# Nanobody edits against a Sporosarcina DUF4351 domain-containing protein

The target is a DUF4351 domain-containing protein from Sporosarcina: MTLADQWREEGLQKGIEKGKQIGKEEALAEVAANQLTERFGKLPVDIKDAIMRADSIALGLLLSNIFRYESVEDVWKYIQ

The starting nanobody, numbered sequentially along its chain, is: EVQLVESGGGLVQAGGSLRLSCVASGITVSDAMLAWYRQPPGNERDWVATILDEHLFYADSVKGRFTVSRDNAKNTLYLQMNSLEPEDTATYYCWDVLNNIWGQGTLVTVSS

Co-folded model of the target and the binder:
Amino acid sequence: MTLADQWREEGLQKGIEKGKQIGKEEALAEVAANQLTERFGKLPVDIKDAIMRADSIALGLLLSNIFRYESVEDVWKYIQ
Amino acid sequence: EVQLVESGGGLVQAGGSLRLSCVASGITVSDAMLAWYRQPPGNERDWVATILDEHLFYADSVKGRFTVSRDNAKNTLYLQMNSLEPEDTATYYCWDVLNNIWGQGTLVTVSS
């Protein structure tokens, strides 16, 4: 096994793991948008866009605190 | 079908400890985003703790007293509650955040 074969195998494993993470972030974003819409109605465009850009940690904290929000604007504590 | 079943609640004196369990089926707990919530009598649900991958998040009111852990072989999420206070009295729920599935809850009563 050559060094190039090692790097190729490592790249494939990193690609598989990155794809799983992207799918998880997309699922979290969809859940966040749906639950916020259920609670507060139609989301402002800037909030919807920020949810779609957020990583899994930010979305996780956003969702963990969802029942504490007094308005949809409270999401800004967790996302940009 | 996803199901979450909480257990381990009961009556405990202030300063005591309890361990709650949330047994899952239909998901793998190591792949899930799981949270503990509690609902004090007559009040809103309040966030307690979340596990997401290797990240653990705790509400300020429970930091240092409560610990979340998993047993992947039993597909179970745990909440270890130490130094319990009467304010911790509530029904404790396990929540599968991604699927939006709640357990039925387990009652914890902390007497003074």

All structures and binding outcomes here are computed predictions, with no measurements behind them.

(1) The first candidate changes binder Thr50 to Ser and Leu52 to Trp, both in CDR2, and is expected to enhance affinity. Ser50 preserves the hydrogen bond to target Ser64. Whereas Leu52 rests against target Ser56, Trp52 reaches target Lys24 and Leu28, where its broad ring plausibly buries more nonpolar surface. Neither edit is tested alone, and both are carried forward.

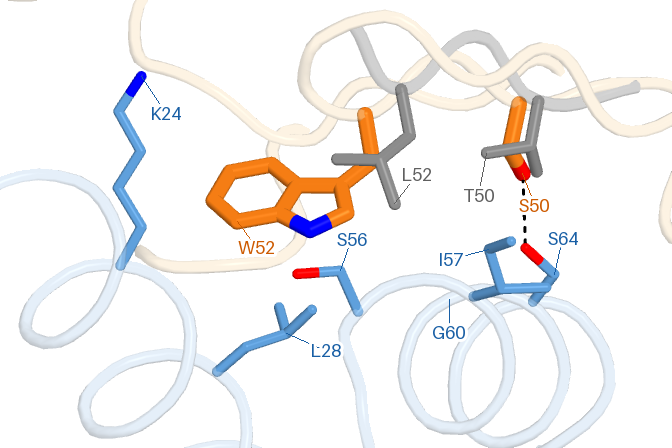
Binder Leu52 to Trp and Thr50 to Ser, with old side chains in gray, new ones in orange, and target residues including Lys24, Leu28 and Ser64 in blue. In every panel, a dashed line is a polar contact in that particular model; the text goes by what most predictions agree on, which may be fewer bonds.

(2) Changing Met33 to Phe in CDR1 lowers predicted affinity relative to the best design so far. Both side chains touch target Leu28, Gly60 and Leu63, so the contacts do not explain the loss. Flexible methionine may fit this patch better than a rigid ring, and it stays.

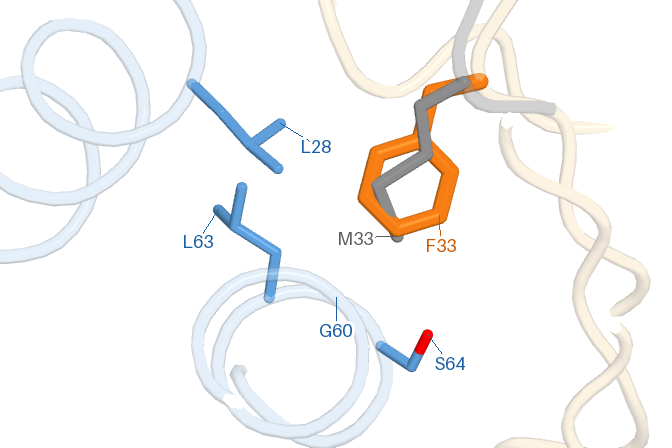
Binder Met33 to Phe beside target Leu28, Gly60 and Leu63.

(3) Trp52 to Tyr, combined with Asn100 to Ser in CDR3, is expected to reduce affinity. The smaller ring keeps target Leu28 but loses Lys24, and Ser100 gives up a faint contact with target Gln35. Either loss could matter, and neither edit is kept.

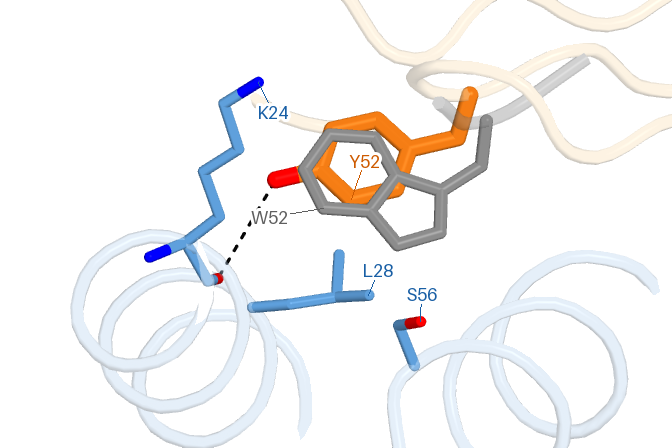
Binder Trp52 to Tyr with target Lys24, Leu28 and Ser56.

(4) This candidate pairs Ser50 to Ala with Val97 to Glu in CDR3, and predicted affinity falls sharply. No reliable binding pose emerges, and the pair is dropped. Alanine lacks the hydroxyl that bonds to target Ser64, while glutamate would bring a charge to where valine meets target Leu63; either could be responsible.

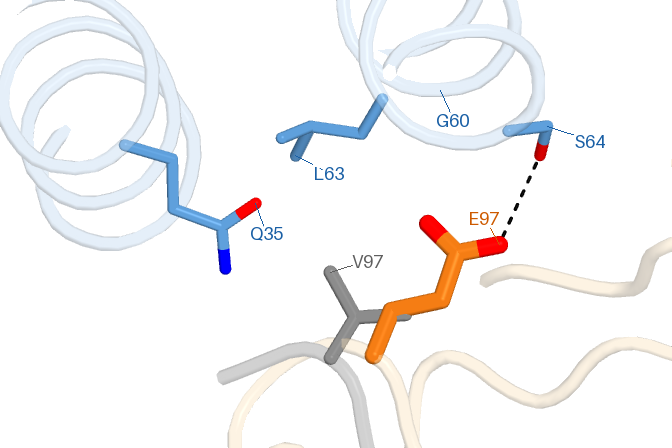
Binder Val97 to Glu near target Gln35, Leu63 and Ser64.

(5) Replacing Phe57 with Trp in CDR2 is expected to reduce affinity. Both rings cover target Ile57, Gly60 and Leu61, which leaves the cause unclear, although the extra bulk may sit less comfortably against the helix. Phe57 remains.

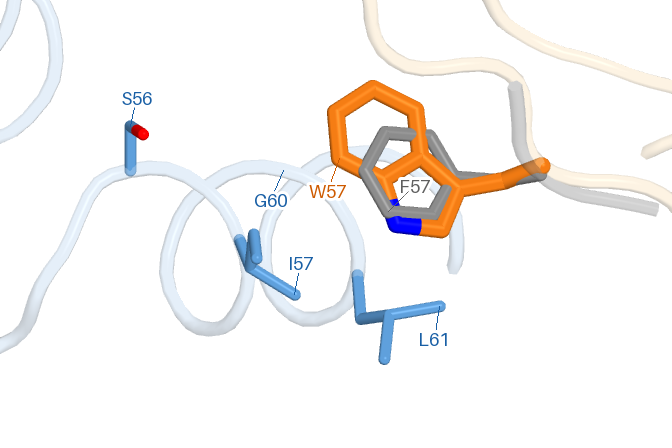
Binder Phe57 to Trp beside target Ile57, Gly60 and Leu61.

(6) With Leu98 changed to Gly in CDR3, predicted affinity rises. Leucine lies against target Val31, whereas glycine only grazes Val31 and Gln35; elsewhere, binder Asp53 gains packing against target Lys24. Removing the side chain may give the loop room or flexibility to settle. This candidate becomes the best design so far.

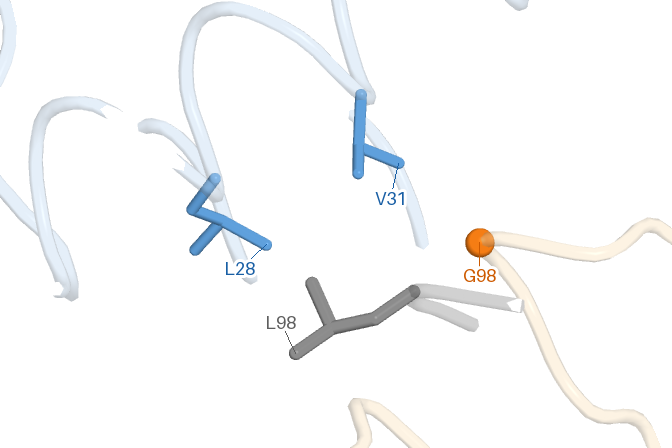
Binder Leu98 to Gly near target Leu28 and Val31.

(7) Together, Met33 to Asn and the CDR2 edit Asp53 to Ile are expected to reduce affinity greatly. The binder adopts a different pose, in which residue 33 leaves target Leu28, Gly60 and Leu63 to hydrogen-bond with Asn34 and touch Glu38. Ile53 has no stable contact to replace the salt bridge to target Lys24. The pair probably removes both a nonpolar and a charged anchor, and is discarded.

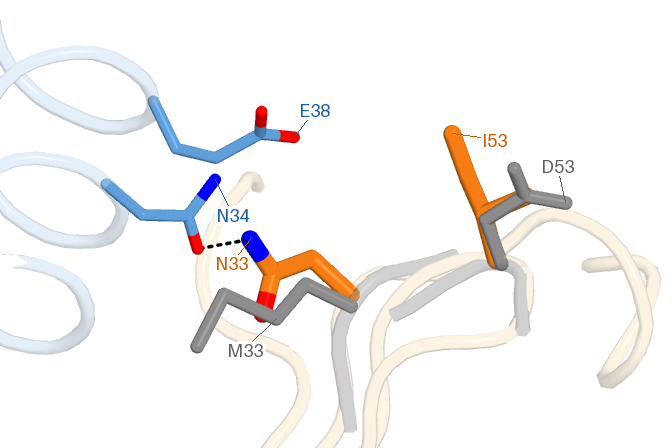
Binder Met33 to Asn and Asp53 to Ile with target Asn34 and Glu38, the old binder laid onto the new pose.

(8) The single edit Ser50 to Asn causes a large drop in predicted affinity. Serine hydrogen-bonds to target Ser64, but the candidate cannot be placed on the target with confidence. Polarity alone therefore seems insufficient, and the site may need a short side chain with a hydroxyl. Ser50 is retained.

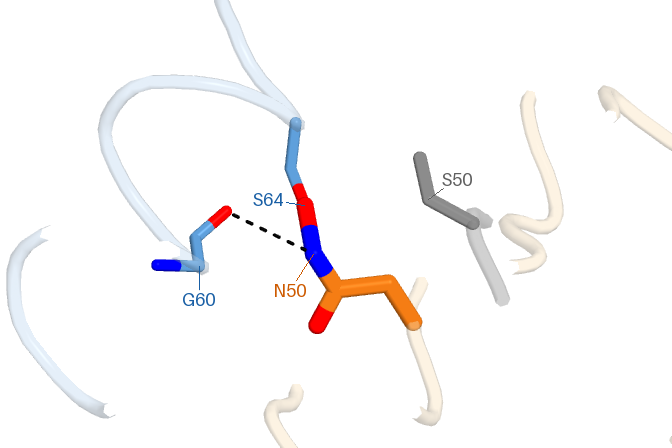
Binder Ser50 to Asn with target Gly60 and Ser64.

(9) Changing Met33 to Glu and Asn100 to Leu is expected to reduce affinity severely. The pose is uncertain, so new contacts cannot be assigned. A carboxylate would probably be costly in methionine's place by target Leu28 and Leu63, though replacing Asn100, which brushes target Gln35, may contribute. Both edits are set aside.

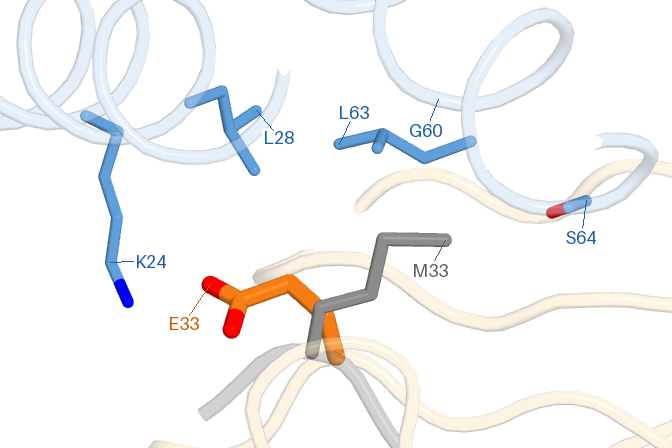
Binder Met33 to Glu near target Leu28, Gly60 and Leu63.

(10) For Trp52 to Ile with Val97 to Gln, the prediction is much weaker binding. The pose shifts, moving residue 52 from target Lys24 and Leu28 to Gly60 and Leu61. Residue 97 trades its backbone hydrogen bond to target Gln35 and its contact with Leu63 for hydrogen bonds to Ser64 and the Gly60 backbone. Binder Met33 and Asp53 also lose packing. The new bonds apparently fail to compensate, and the candidate is dropped.

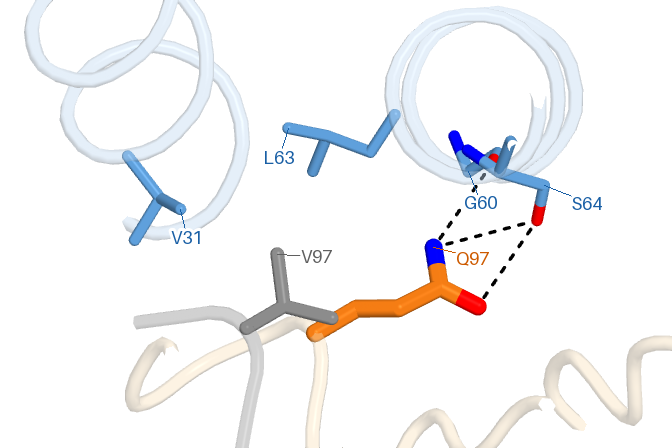
Binder Val97 to Gln with target Gly60, Leu63 and Ser64.

(11) Returning Trp52 to Leu while changing Asn100 to Gly is expected to reduce affinity markedly. Leu52 falls back from target Lys24 and Leu28 to Ser56, and Gly100 loses the light touch on target Gln35. Binder Met33 also parts from target Leu28. This is consistent with a role for the large ring, although the glycine's effect cannot be separated. Neither edit is adopted.

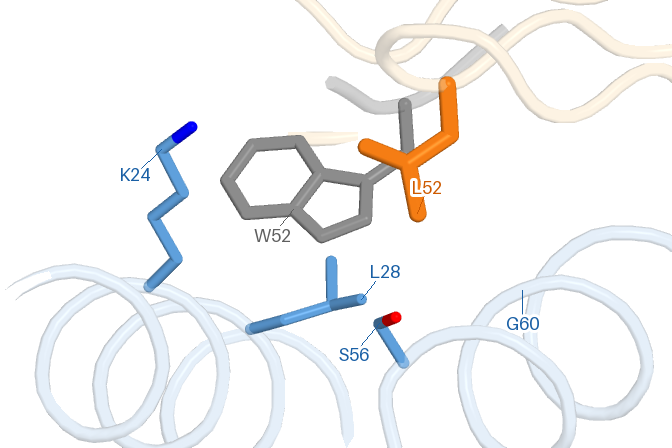
Binder Trp52 to Leu beside target Lys24, Leu28 and Ser56.

(12) Changing Gly98 to Glu lowers predicted affinity steeply. Glycine skims target Val31 and Gln35, and glutamate skims only Val31, a difference too small to explain the result. Since glycine also outperforms leucine, the loop may benefit from its small size or backbone freedom. Gly98 stays.

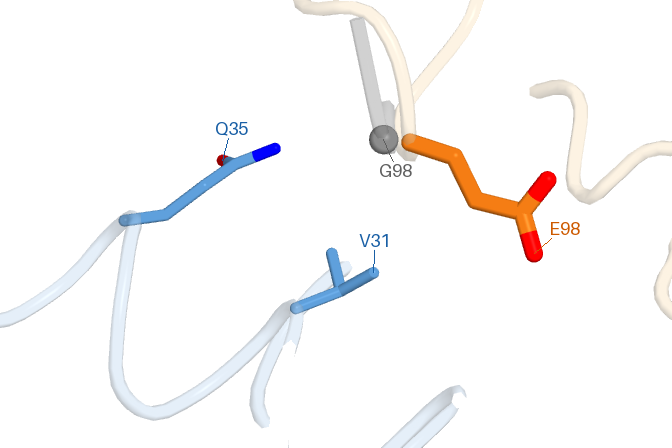
Binder Gly98 to Glu near target Val31 and Gln35.

(13) The edit Phe57 to Leu is expected to reduce affinity. Leucine holds target Gly60 and Leu61 but loses Ile57, while binder Trp52 exchanges target Lys24 for Ile57 and Gly60. An aromatic ring at binder position 57 may both cover this patch and help position Trp52. The edit is not kept.

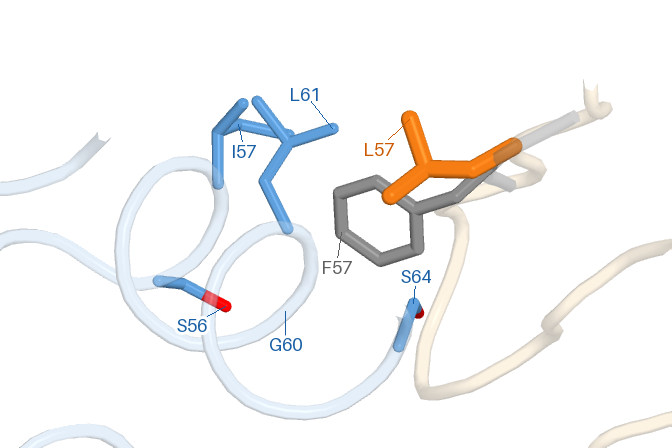
Binder Phe57 to Leu with target Ile57, Gly60 and Leu61.

(14) When Phe57 is changed to Asn, predicted affinity again declines. Of the ring's target partners, only Leu61 remains. Binder Trp52 leaves target Lys24 and Leu28 for Ile57, Gly60 and a hydrogen bond to the Ser56 backbone. A small polar side chain seems a poor cover for this nonpolar surface, and the best design so far is unchanged.

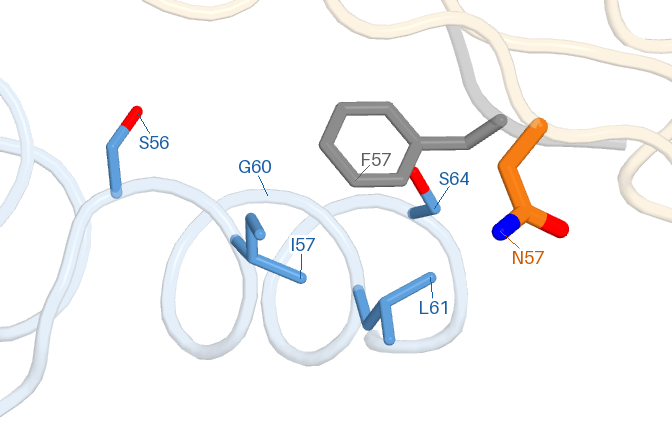
Binder Phe57 to Asn near target Ser56, Ile57, Gly60 and Leu61.

(15) Combining Phe57 to Tyr with Val97 to Ala is expected to enhance affinity. Tyrosine keeps the ring contacts with target Ile57, Gly60 and Leu61 and adds a hydrogen bond to the Ser56 backbone. Ala97 loses target Leu63 but retains its backbone bond to Gln35. Binder Trp47 gains a hydrogen bond to target Ser64, and binder Trp52 reaches target Ala27, while contacts with target Asn65 and Ile66 lapse. The added hydroxyl, the smaller residue 97 or both may be responsible, and both edits are carried forward.

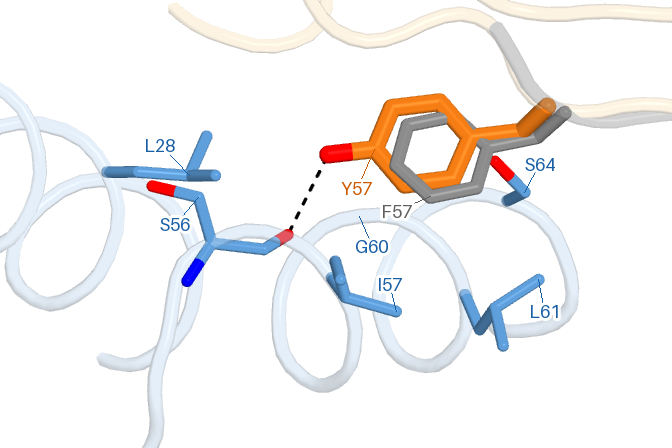
Binder Phe57 to Tyr beside target Ser56, Ile57, Gly60 and Leu61.

(16) Asp53 to Glu, together with Trp95 to Phe in CDR3, weakens predicted binding. Residue 53 still forms a salt bridge with target Lys24, and residue 95 still lies against target Phe67. The contacts offer no explanation, and these conservative edits are not retained.

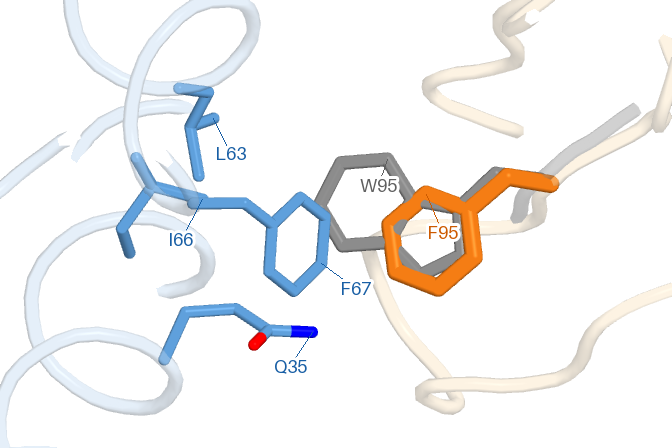
Binder Trp95 to Phe with target Gln35, Leu63, Ile66 and Phe67.

(17) A candidate changing Tyr57 to Asn and Trp95 to His is expected to reduce affinity greatly. It has no dependable pose and is rejected. Smaller, more polar side chains probably cannot replace tyrosine on target Ile57 and Leu61 and tryptophan on target Phe67, though each edit's share is unknown.

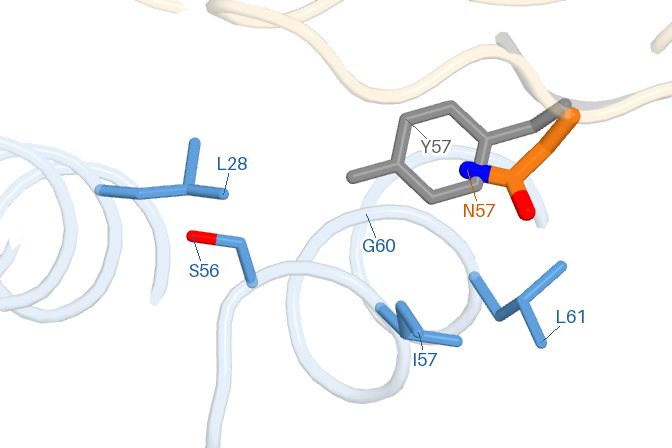
Binder Tyr57 to Asn near target Ser56, Ile57 and Leu61, with the candidate laid onto the earlier design's pose.

The best design overall is candidate 15, which carries Thr50 to Ser, Leu52 to Trp, Phe57 to Tyr, Val97 to Ala and Leu98 to Gly. Its interface is confidently modelled, and its predicted affinity is far above that of the starting nanobody.

Its sequence is: EVQLVESGGGLVQAGGSLRLSCVASGITVSDAMLAWYRQPPGNERDWVASIWDEHLYYADSVKGRFTVSRDNAKNTLYLQMNSLEPEDTATYYCWDAGNNIWGQGTLVTVSS

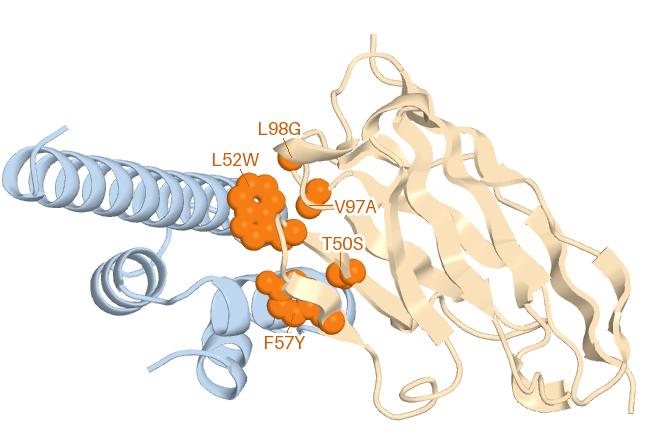
The final complex, with the target in pale blue, the binder in pale orange, and side chains that differ from the start as orange spheres.

The predictions favor a binder that covers the nonpolar faces of the target's helices and adds a few well-placed polar bonds. On the binder, this means flexible Met33 against target Leu28 and Leu63, a large Trp52 ring across target Lys24, Ala27 and Leu28, and Tyr57 over target Ile57 and Leu61, bonded to the Ser56 backbone. Binder Ser50 supplies a compact hydroxyl for target Ser64, and binder Asp53 pairs with target Lys24.

In CDR3, the predictions favor glycine at 98 and, alongside Tyr57, alanine at 97, whose backbone bonds to target Gln35. Binder Trp95 joins framework Tyr37 and Trp102 around target Phe67. Binder Tyr37 and Trp47 also bond to target Ser64, and binder Asn100 to target Glu38, although no candidate isolates these contributions.

The predictions disfavor phenylalanine at binder position 33, asparagine at 50, leucine or glutamate at 98, and either tryptophan or the tested non-aromatic residues at 57. On the less direct evidence of paired edits, they also argue against polar or charged side chains at 33 and 97, smaller ones at 52 and 95, and loss of the acid at 53.